# Mutating a minibinder against a Kiwa KwaB-like protein

The target is a Kiwa anti-phage protein KwaB-like domain-containing protein from Enterobacteriaceae: MGFEQIIGIEKEFVENARSVLKVISDASIIDNIKILEEVILTNKTLQRTIASIAQKKNHENLSPDIIIKYQETLNIFEGAKLEEKNGRLVIKDASDARLLIKVLNDFYKQGVASGKYYGTNSGHIIDKKIIEINM

The starting binder has 84 residues: SPSPNSLEFRYFRAIFEAYARGEISLDQALDFLFDPGDPFDPFLEDFVDENWDWIEDLLRRLGSEDARRFLRVIREVRRRKRAQ

Structure prediction before any mutation:
């Protein structure tokens, strides 16, 4: 029973990841989604990060315009750039997938008091006003 | 703090509870909690930090050598979190 409960929750992670991947695919920002799908669906820690993205709804209302912002963010904080083809991001391997997931999850956070930047995939929205309005 | 209803916290709680009830082995619990390809999980670190008293009490009450080993592993996760 406990084992079955845990496996059931793992299935929830996979189902959630598939749902998020469909929304990302439909937004037409990724040239070939298959590698991103494979990387996410075979990595439990990435699936946890996808659940965080889903809770924040960061995967909703994506459009090709966000690509410029993501690439600038990656340049600033990682010294990195994802390949582009026909106005879409190219994800070639797990390394590329992890970079995309970082920007999608708001990995780079700015301290309100200090102005310094910090990085973590963990974190939740704490702005109660935004949570209530964004229903 | 992270939402107690988050999928991550529900998952971690279920694993610790199943272990404490004897429904899964230590090896199974560690296999669920840790990903060999990604050994440092900030969601697990947050869970452990925020729920330490509950985890410690749960595992110490069992009294087994496996439960003591489990606690040593999870204490290391907490130590790493606090060193940040």
């Amino acid at each position: 029973m406990g084992f079955e409960q845990i496996i059931g929750i793992e299935k929830e992670f996979v189902e959630n990841a598939r749902s998020v991947l469909k929304v990302i695919s439909d937004a037409s920002i990724i040239d070939n989604i298959k590698i991103l799908e494979e990387v996410i669906l075979t990595n439990k820690t990435l699936q946890r990060t996808i659940a965080s993205i889903a809770q924040k709804k960061n995967h909703e209302n994506l459009s090709p315009d966000i690509i410029i912002k993501y690439q600038e963010t990656l340049n600033i904080f990682e010294g990195a750039k994802l390949e582009e083809k026909n106005g879409r991001l190219v994800i070639k391997d797990a390394s590329d997938a992890r970079l995309l997931i970082k920007v999608l999850n708001d990995f780079y956070k700015q301290g309100v008091a200090s102005g310094k930047y910090y990085g973590t995939n963990s974190g939740h929205i704490i702005d109660k006003k935004i949570i209530e309005i964004n229903m | 703090s992270p939402s107690p209803n988050s999928l991550e916290f529900r998952y971690f709680r279920a694993i610790f509870e199943a272990y404490a009830r004897g429904e899964i082995s230590l090896d199974q619990a560690l296999d669920f909690l840790f990903d060999p390809g990604d050994p440092f999980d900030p969601f697990l670190e947050d869970f452990v930090d925020e729920n330490w008293d509950w985890i410690e009490d749960l595992l110490r009450r069992l009294g087994s050598e496996d439960a003591r080993r489990f606690l040593r592993v999870i204490r290391e996760v907490r130590r790493r979190k606090r060193a940040q």

The site is mostly helical. The binder's first two helices cover the target's Phe3, Ile6, Ile9 and Phe13. A binder loop then runs past target Thr45 and Arg48, and the third helix reaches target Asn121 and Ser122. All structures and binding effects here are computed, and none is measured.

## Phe43Asp

The binder bearing Phe43Asp is predicted to stick to the target better than the starting design. In the third helix, Phe43 lies against target Arg48, Thr49, Ser52, Asn121 and Ser122, all polar residues. Aspartate hydrogen-bonds to Thr49 and Asn121, which probably suits this surface better than a ring does. This candidate becomes the current lead.

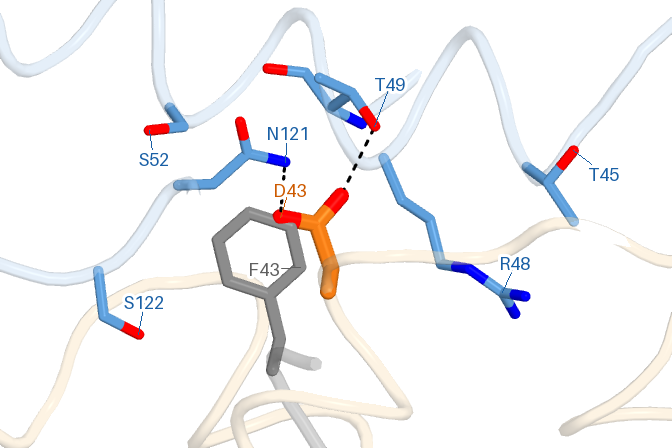
Phe43Asp near target Thr49 and Asn121, with the old side chain gray, the new one orange and target residues blue. Here and below, any dashes link polar atoms that lie close in one sampled model; the discussion ignores those that don't recur across predictions.

## Pro2Leu

If you make Pro2Leu, predicted binding goes down. In the N-terminal loop, proline rests against target His124, whereas leucine only grazes Ser122. Proline's rigidity may help hold this end in place.

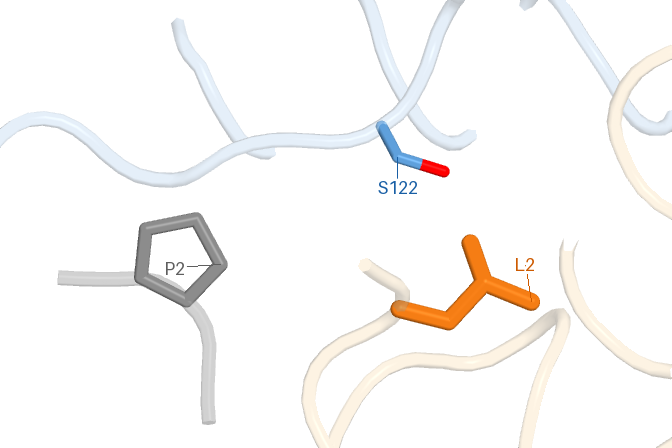
Pro2Leu near target Ser122, with the old binder laid onto the new pose.

## Glu8Gln

Glu8Gln is modelled as an affinity-neutral change. This first-helix residue trades contact with target Ala51 and Ser52 for contact with Phe13 and a hydrogen bond to the Arg48 backbone. The charge appears dispensable, but the lead keeps glutamate.

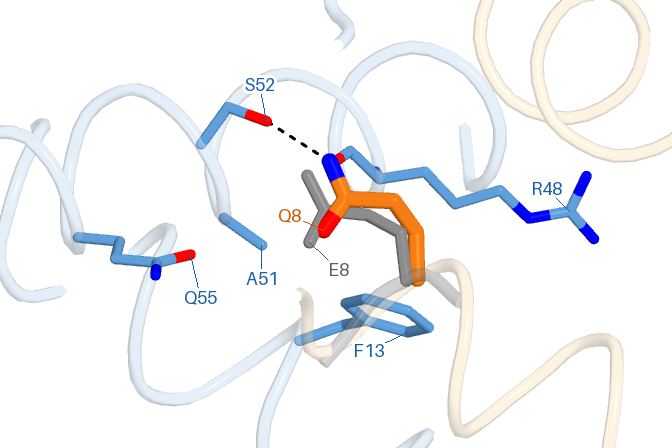
Glu8Gln among target Phe13, Arg48, Ala51 and Ser52.

## Phe12Asp

With Phe12Asp, the complex is expected to form less readily. The first-helix ring lies against target Arg48, and aspartate replaces that contact with a salt bridge. The charge pair apparently cannot repay the loss of a broad nonpolar face, and the binder's Leu7 and Ala14 also lose contacts.

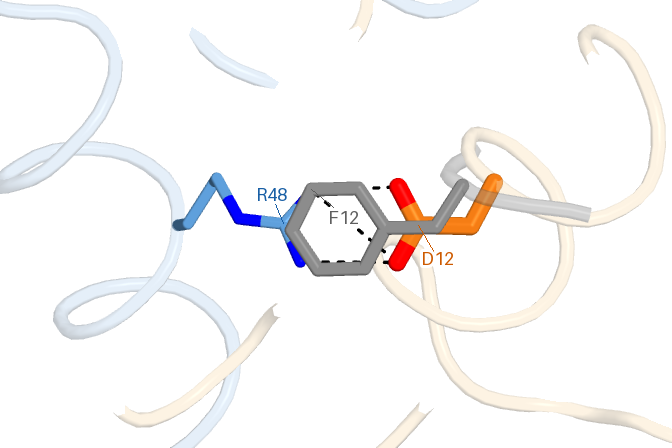
Phe12Asp beside target Arg48.

## Ala14Leu

The Ala14Leu binder is predicted to hold the target about as well as the current lead. Leucine keeps this first-helix position's contact with target Gln5 and also reaches Ile6. There seems to be room for bulk but little reward, so alanine stays.

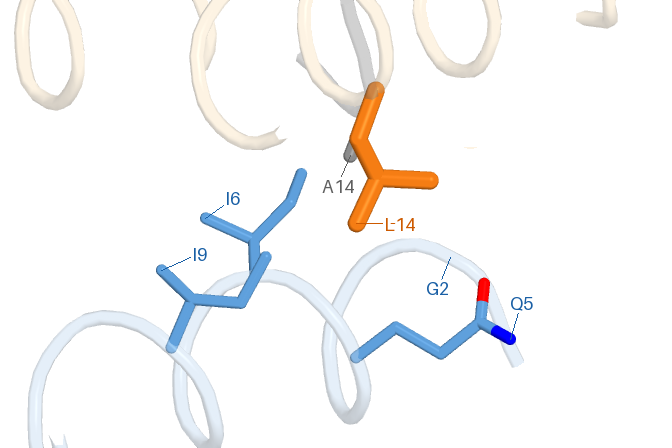
Ala14Leu near target Gln5 and Ile6.

## Leu7Asn and Asp41Tyr

Make Leu7Asn and Asp41Tyr together, and computed binding drops sharply. In the lead, first-helix Leu7 nestles against target Ile9, Glu12 and Phe13, while Asp41, in the loop, forms a salt bridge with target Arg48. The candidate cannot be placed reliably on the target. Losing either the hydrophobic contact or the charge pair could be responsible.

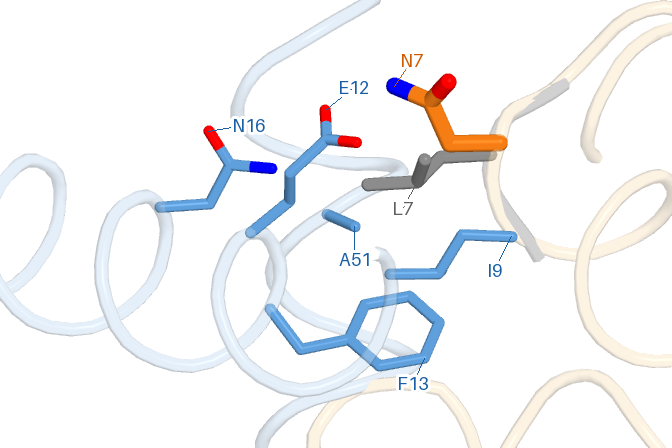
Leu7Asn near target Ile9, Glu12 and Phe13, with the variant laid onto the earlier design's pose.

## Asp46Lys

Asp46Lys greatly reduces predicted affinity. From the third helix, Asp46 hydrogen-bonds to target Thr120 and Ser122 and to the backbone of Asn121 and Ser122. Lysine merely touches Ser122. Its long, positive side chain cannot accept hydrogen bonds, which likely explains the loss.

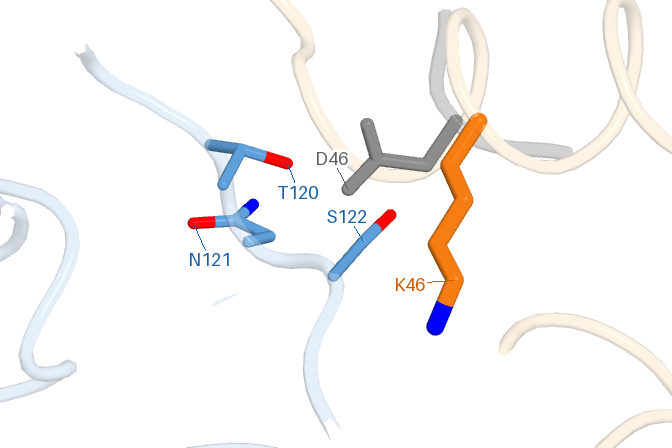
Asp46Lys beside target Thr120, Asn121 and Ser122.

## Ala18Leu and Asp38Phe

If the binder undergoes Ala18Leu and Asp38Phe, the modelled complex forms far less readily. In the first helix, Leu18 adds target Ile6 to the existing Gly2 contact. In the loop, Phe38 lies against target Asn43, Thr45, Leu46 and Arg98, but forfeits aspartate's hydrogen bond to Asn43 and salt bridge with Arg98. That loss is a plausible cause, although neither mutation is tested alone.

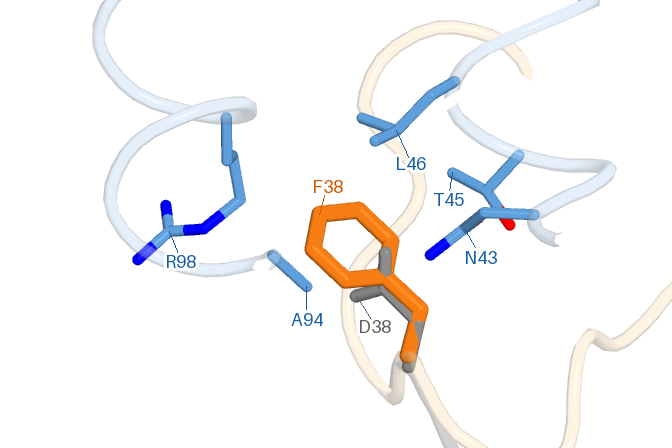
Asp38Phe among target Asn43, Thr45, Leu46 and Arg98.

## Phe12Tyr

The binder bearing Phe12Tyr is expected to grip the target less well than the current lead. Tyrosine keeps the ring against target Arg48 and adds a hydrogen bond to it, so the local contacts do not explain the decline. Taken with the aspartate result, it suggests that this position prefers a wholly nonpolar side chain.

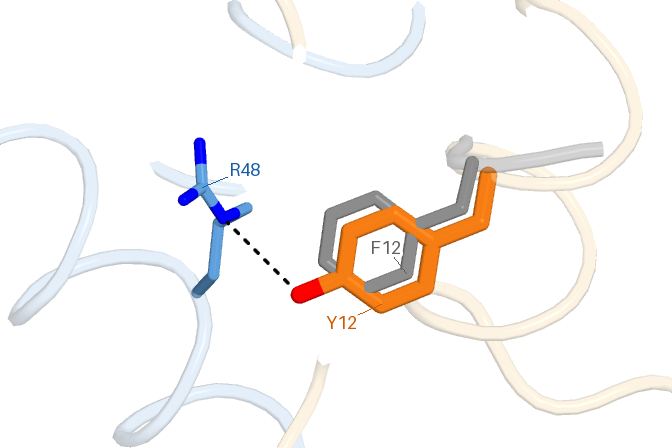
Phe12Tyr beside target Arg48.

## Glu23Asp and Asp43His

If you combine Glu23Asp and Asp43His, predicted binding falls. Shortening loop residue 23 removes its hydrogen bond to the backbone of target Gly2. His43 keeps the bonds to target Thr49 and touches Arg48, but loses the bond to Asn121. Either change could account for the result.

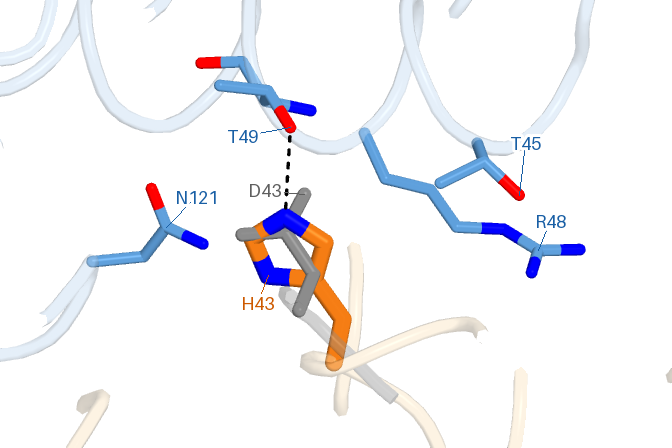
Asp43His near target Arg48, Thr49 and Asn121.

## Ile24Met and Gln84Glu

The Ile24Met and Gln84Glu pair is computed to be affinity-neutral. Methionine keeps this loop position's hydrophobic contact with target Phe3, and the binder's last residue has no lasting contact in either form. Neither mutation is carried forward.

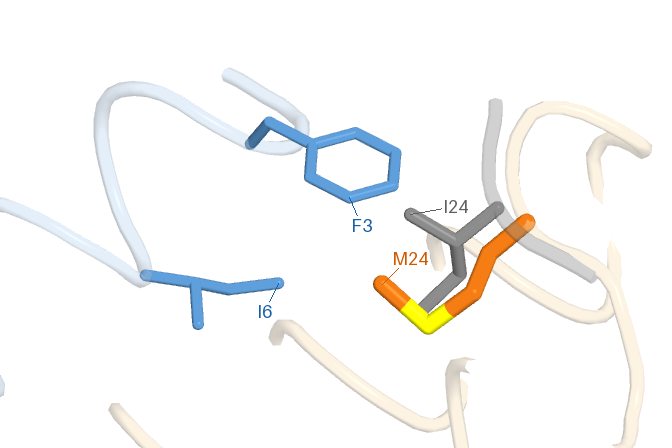
Ile24Met near target Phe3 and Ile6.

## Ser3Gly and Leu7His

With Ser3Gly and Leu7His, the complex is predicted to form much less readily. Binder residue 3, in the N-terminal loop, makes no persistent contact before or after. His7 still meets target Phe13 but loses Ile9 and Glu12. A polar ring probably fits this largely hydrophobic patch poorly, though glycine's flexibility may also contribute.

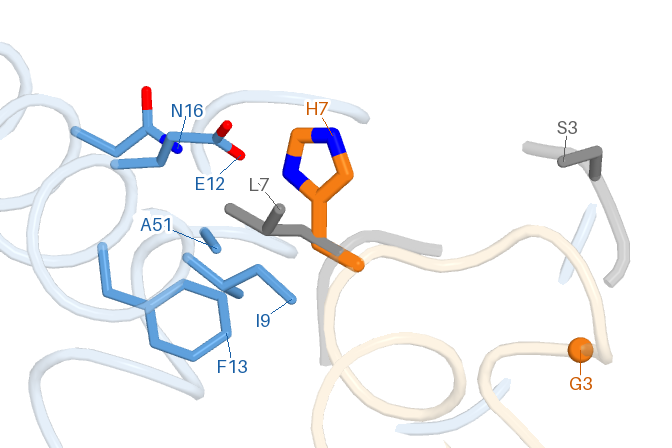
Leu7His and Ser3Gly, shown with target Ile9, Glu12 and Phe13.

## Phe40Leu

The Phe40Leu binder sticks less well than the current lead in the prediction. This loop phenylalanine lies against target Arg98 and Lys102, while leucine only brushes Thr45 and Arg98. An aromatic face can pair favorably with such long, cationic side chains, and leucine likely lacks both that face and the reach.

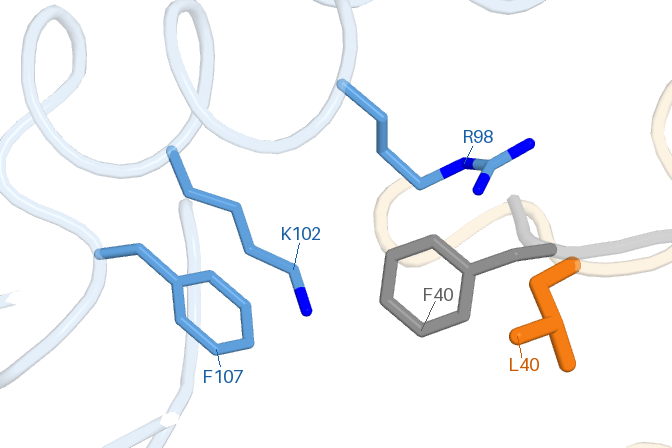
Phe40Leu near target Arg98, Lys102 and Phe107.

## Asp46Asn

Make Asp46Asn, and modelled binding goes down. Asparagine keeps the hydrogen bonds to target Thr120 and Ser122 but loses those to the backbone of Asn121 and Ser122. The penalty is smaller than with lysine, consistent with a target loop that favors a carboxylate and is only partly satisfied by an amide.

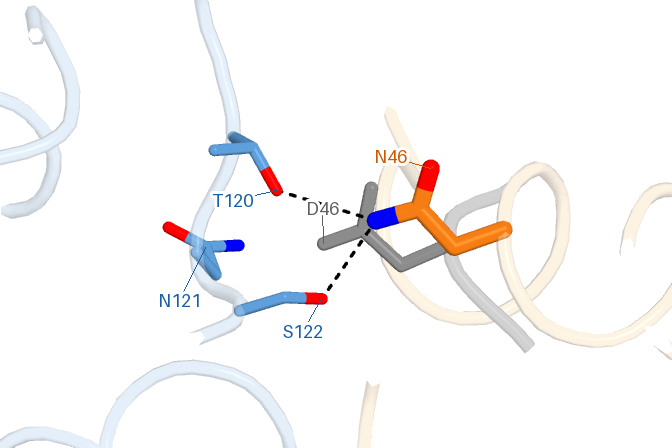
Asp46Asn beside target Thr120, Asn121 and Ser122.

## Phe12Tyr and Asp43Phe

Together, Phe12Tyr and Asp43Phe are predicted to reduce affinity. Tyr12 rests against target Arg48, this time without a hydrogen bond. Phe43 regains its original contacts and gives up aspartate's bonds to target Thr49 and Asn121. The result agrees with the earlier single mutations, which favor Phe12 and Asp43.

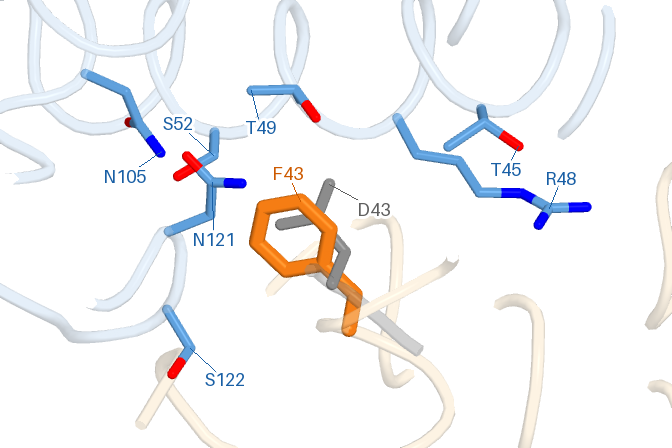
Asp43Phe among target Arg48, Thr49, Ser52, Asn121 and Ser122.

## Asp35Glu and Asp38Glu

If the binder undergoes Asp35Glu and Asp38Glu, its complex is expected to form more readily. Both loop residues keep their charge and gain a methylene. Glu35 still touches target Lys44, now hydrogen-bonds to its backbone, and reaches Asn43. Glu38 retains the bond to target Asn43 and the salt bridge with Arg98, and adds contact with Thr45.

Elsewhere, the binder's Pro39 meets target Arg98 and its Leu7 backbone bonds to Gln55, although Asp43 loses some contact with Thr49. The extra reach may seat the loop better, but the credit cannot be divided. Both mutations join Asp43 in the current lead.

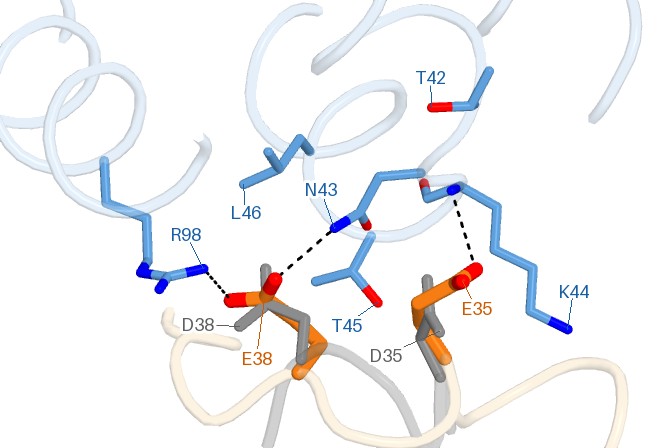
Asp35Glu and Asp38Glu near target Asn43, Lys44, Thr45 and Arg98.

## Tyr11Asn and Phe34Thr

The binder bearing Tyr11Asn and Phe34Thr is predicted to hold the target far more weakly, and no dependable binding mode emerges. In the lead, first-helix Tyr11 spans target Ile6, Ile9, Glu10, Phe13 and Arg48 and hydrogen-bonds to Glu10. Asparagine is probably too small to fill that space. Phe34, in the loop, bonds to target Lys44 through its backbone, so replacing it could also matter by altering the loop's shape.

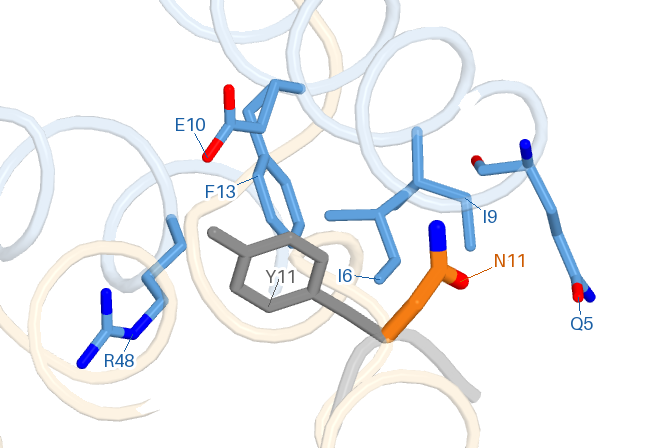
Tyr11Asn near target Ile6, Ile9, Glu10 and Phe13, with the variant laid onto the earlier design's pose.

## Arg10Tyr

If you make Arg10Tyr, computed binding stays put. This first-helix arginine hardly reaches target Ile9. Tyrosine lies against it and hydrogen-bonds to target Gln5, while the binder's Ala14 loses its Gln5 contact. The changes may offset each other, and the lead keeps arginine.

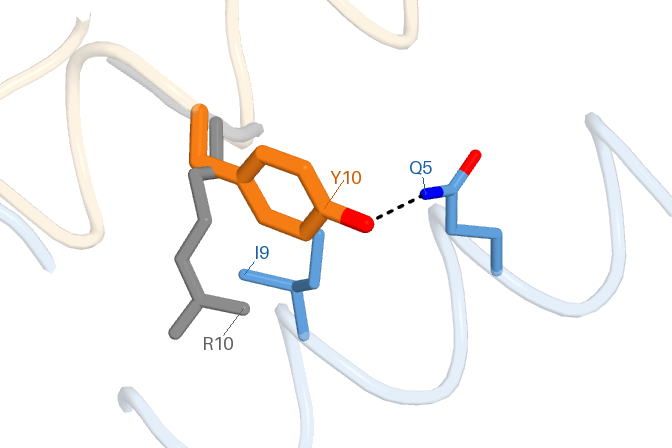
Arg10Tyr near target Gln5 and Ile9.

## Ile15Trp and Phe34Gln

Ile15Trp with Phe34Gln causes a large loss of predicted affinity and leaves the binder's placement uncertain. First-helix Ile15 sits against target Ile6 in the lead, and tryptophan may be too bulky there. Alternatively, glutamine may disturb the loop that bonds to target Lys44. Both candidates lacking Phe34 fare badly, but each carries another mutation.

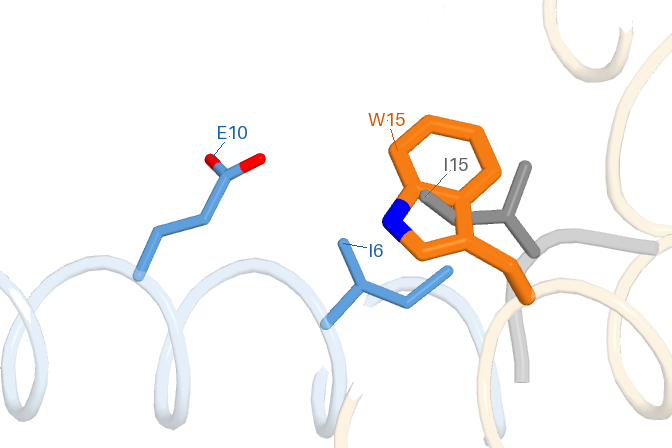
Ile15Trp near target Ile6 and Glu10.

## What this target wants from a binder

The best design carries Asp35Glu, Asp38Glu and Phe43Asp. It is predicted to bind far better than the starting design, with a confidently modelled interface: SPSPNSLEFRYFRAIFEAYARGEISLDQALDFLFEPGEPFDPDLEDFVDENWDWIEDLLRRLGSEDARRFLRVIREVRRRKRAQ

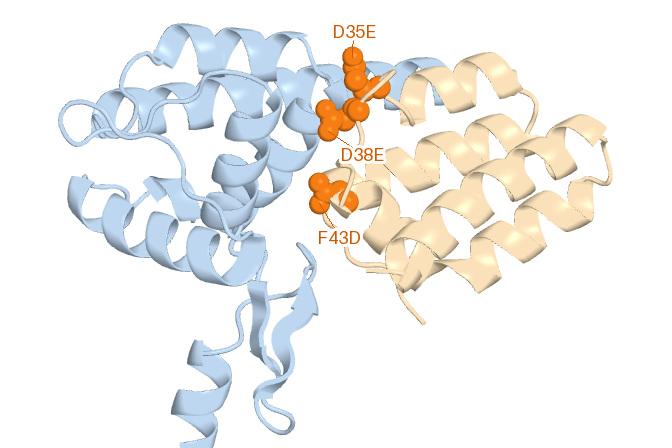
The final complex, with the target pale blue, the binder pale orange and side chains that differ from the start as orange spheres.

Against the target's first helix, the predictions favor hydrophobic packing from binder Leu7, Tyr11 and Ile15, although these are only ever changed in double mutants. Phe32, never mutated, covers the same helix. Plain aromatic rings are preferred at binder positions 12 and 40, facing target Arg48 and the Arg98 and Lys102 pair respectively.

Along the polar part of the site, the predictions favor carboxylates: Glu35 and Glu38 near target Asn43, Lys44 and Arg98, Asp43 at Thr49 and Asn121, and Asp46 against the loop from Thr120 to Ser122. Binder Pro2, Phe34 and Asp41 are also worth keeping, the last two on indirect evidence, while positions 8, 10, 14, 24 and 84 tolerate the substitutions tried.

The predictions argue against polar replacements at binder positions 7, 11 and 12, rings in place of the acids at 38 and 43, and especially a positive charge at 46. An added hydrogen bond or salt bridge does not by itself improve predicted binding, as both changes at Phe12 show.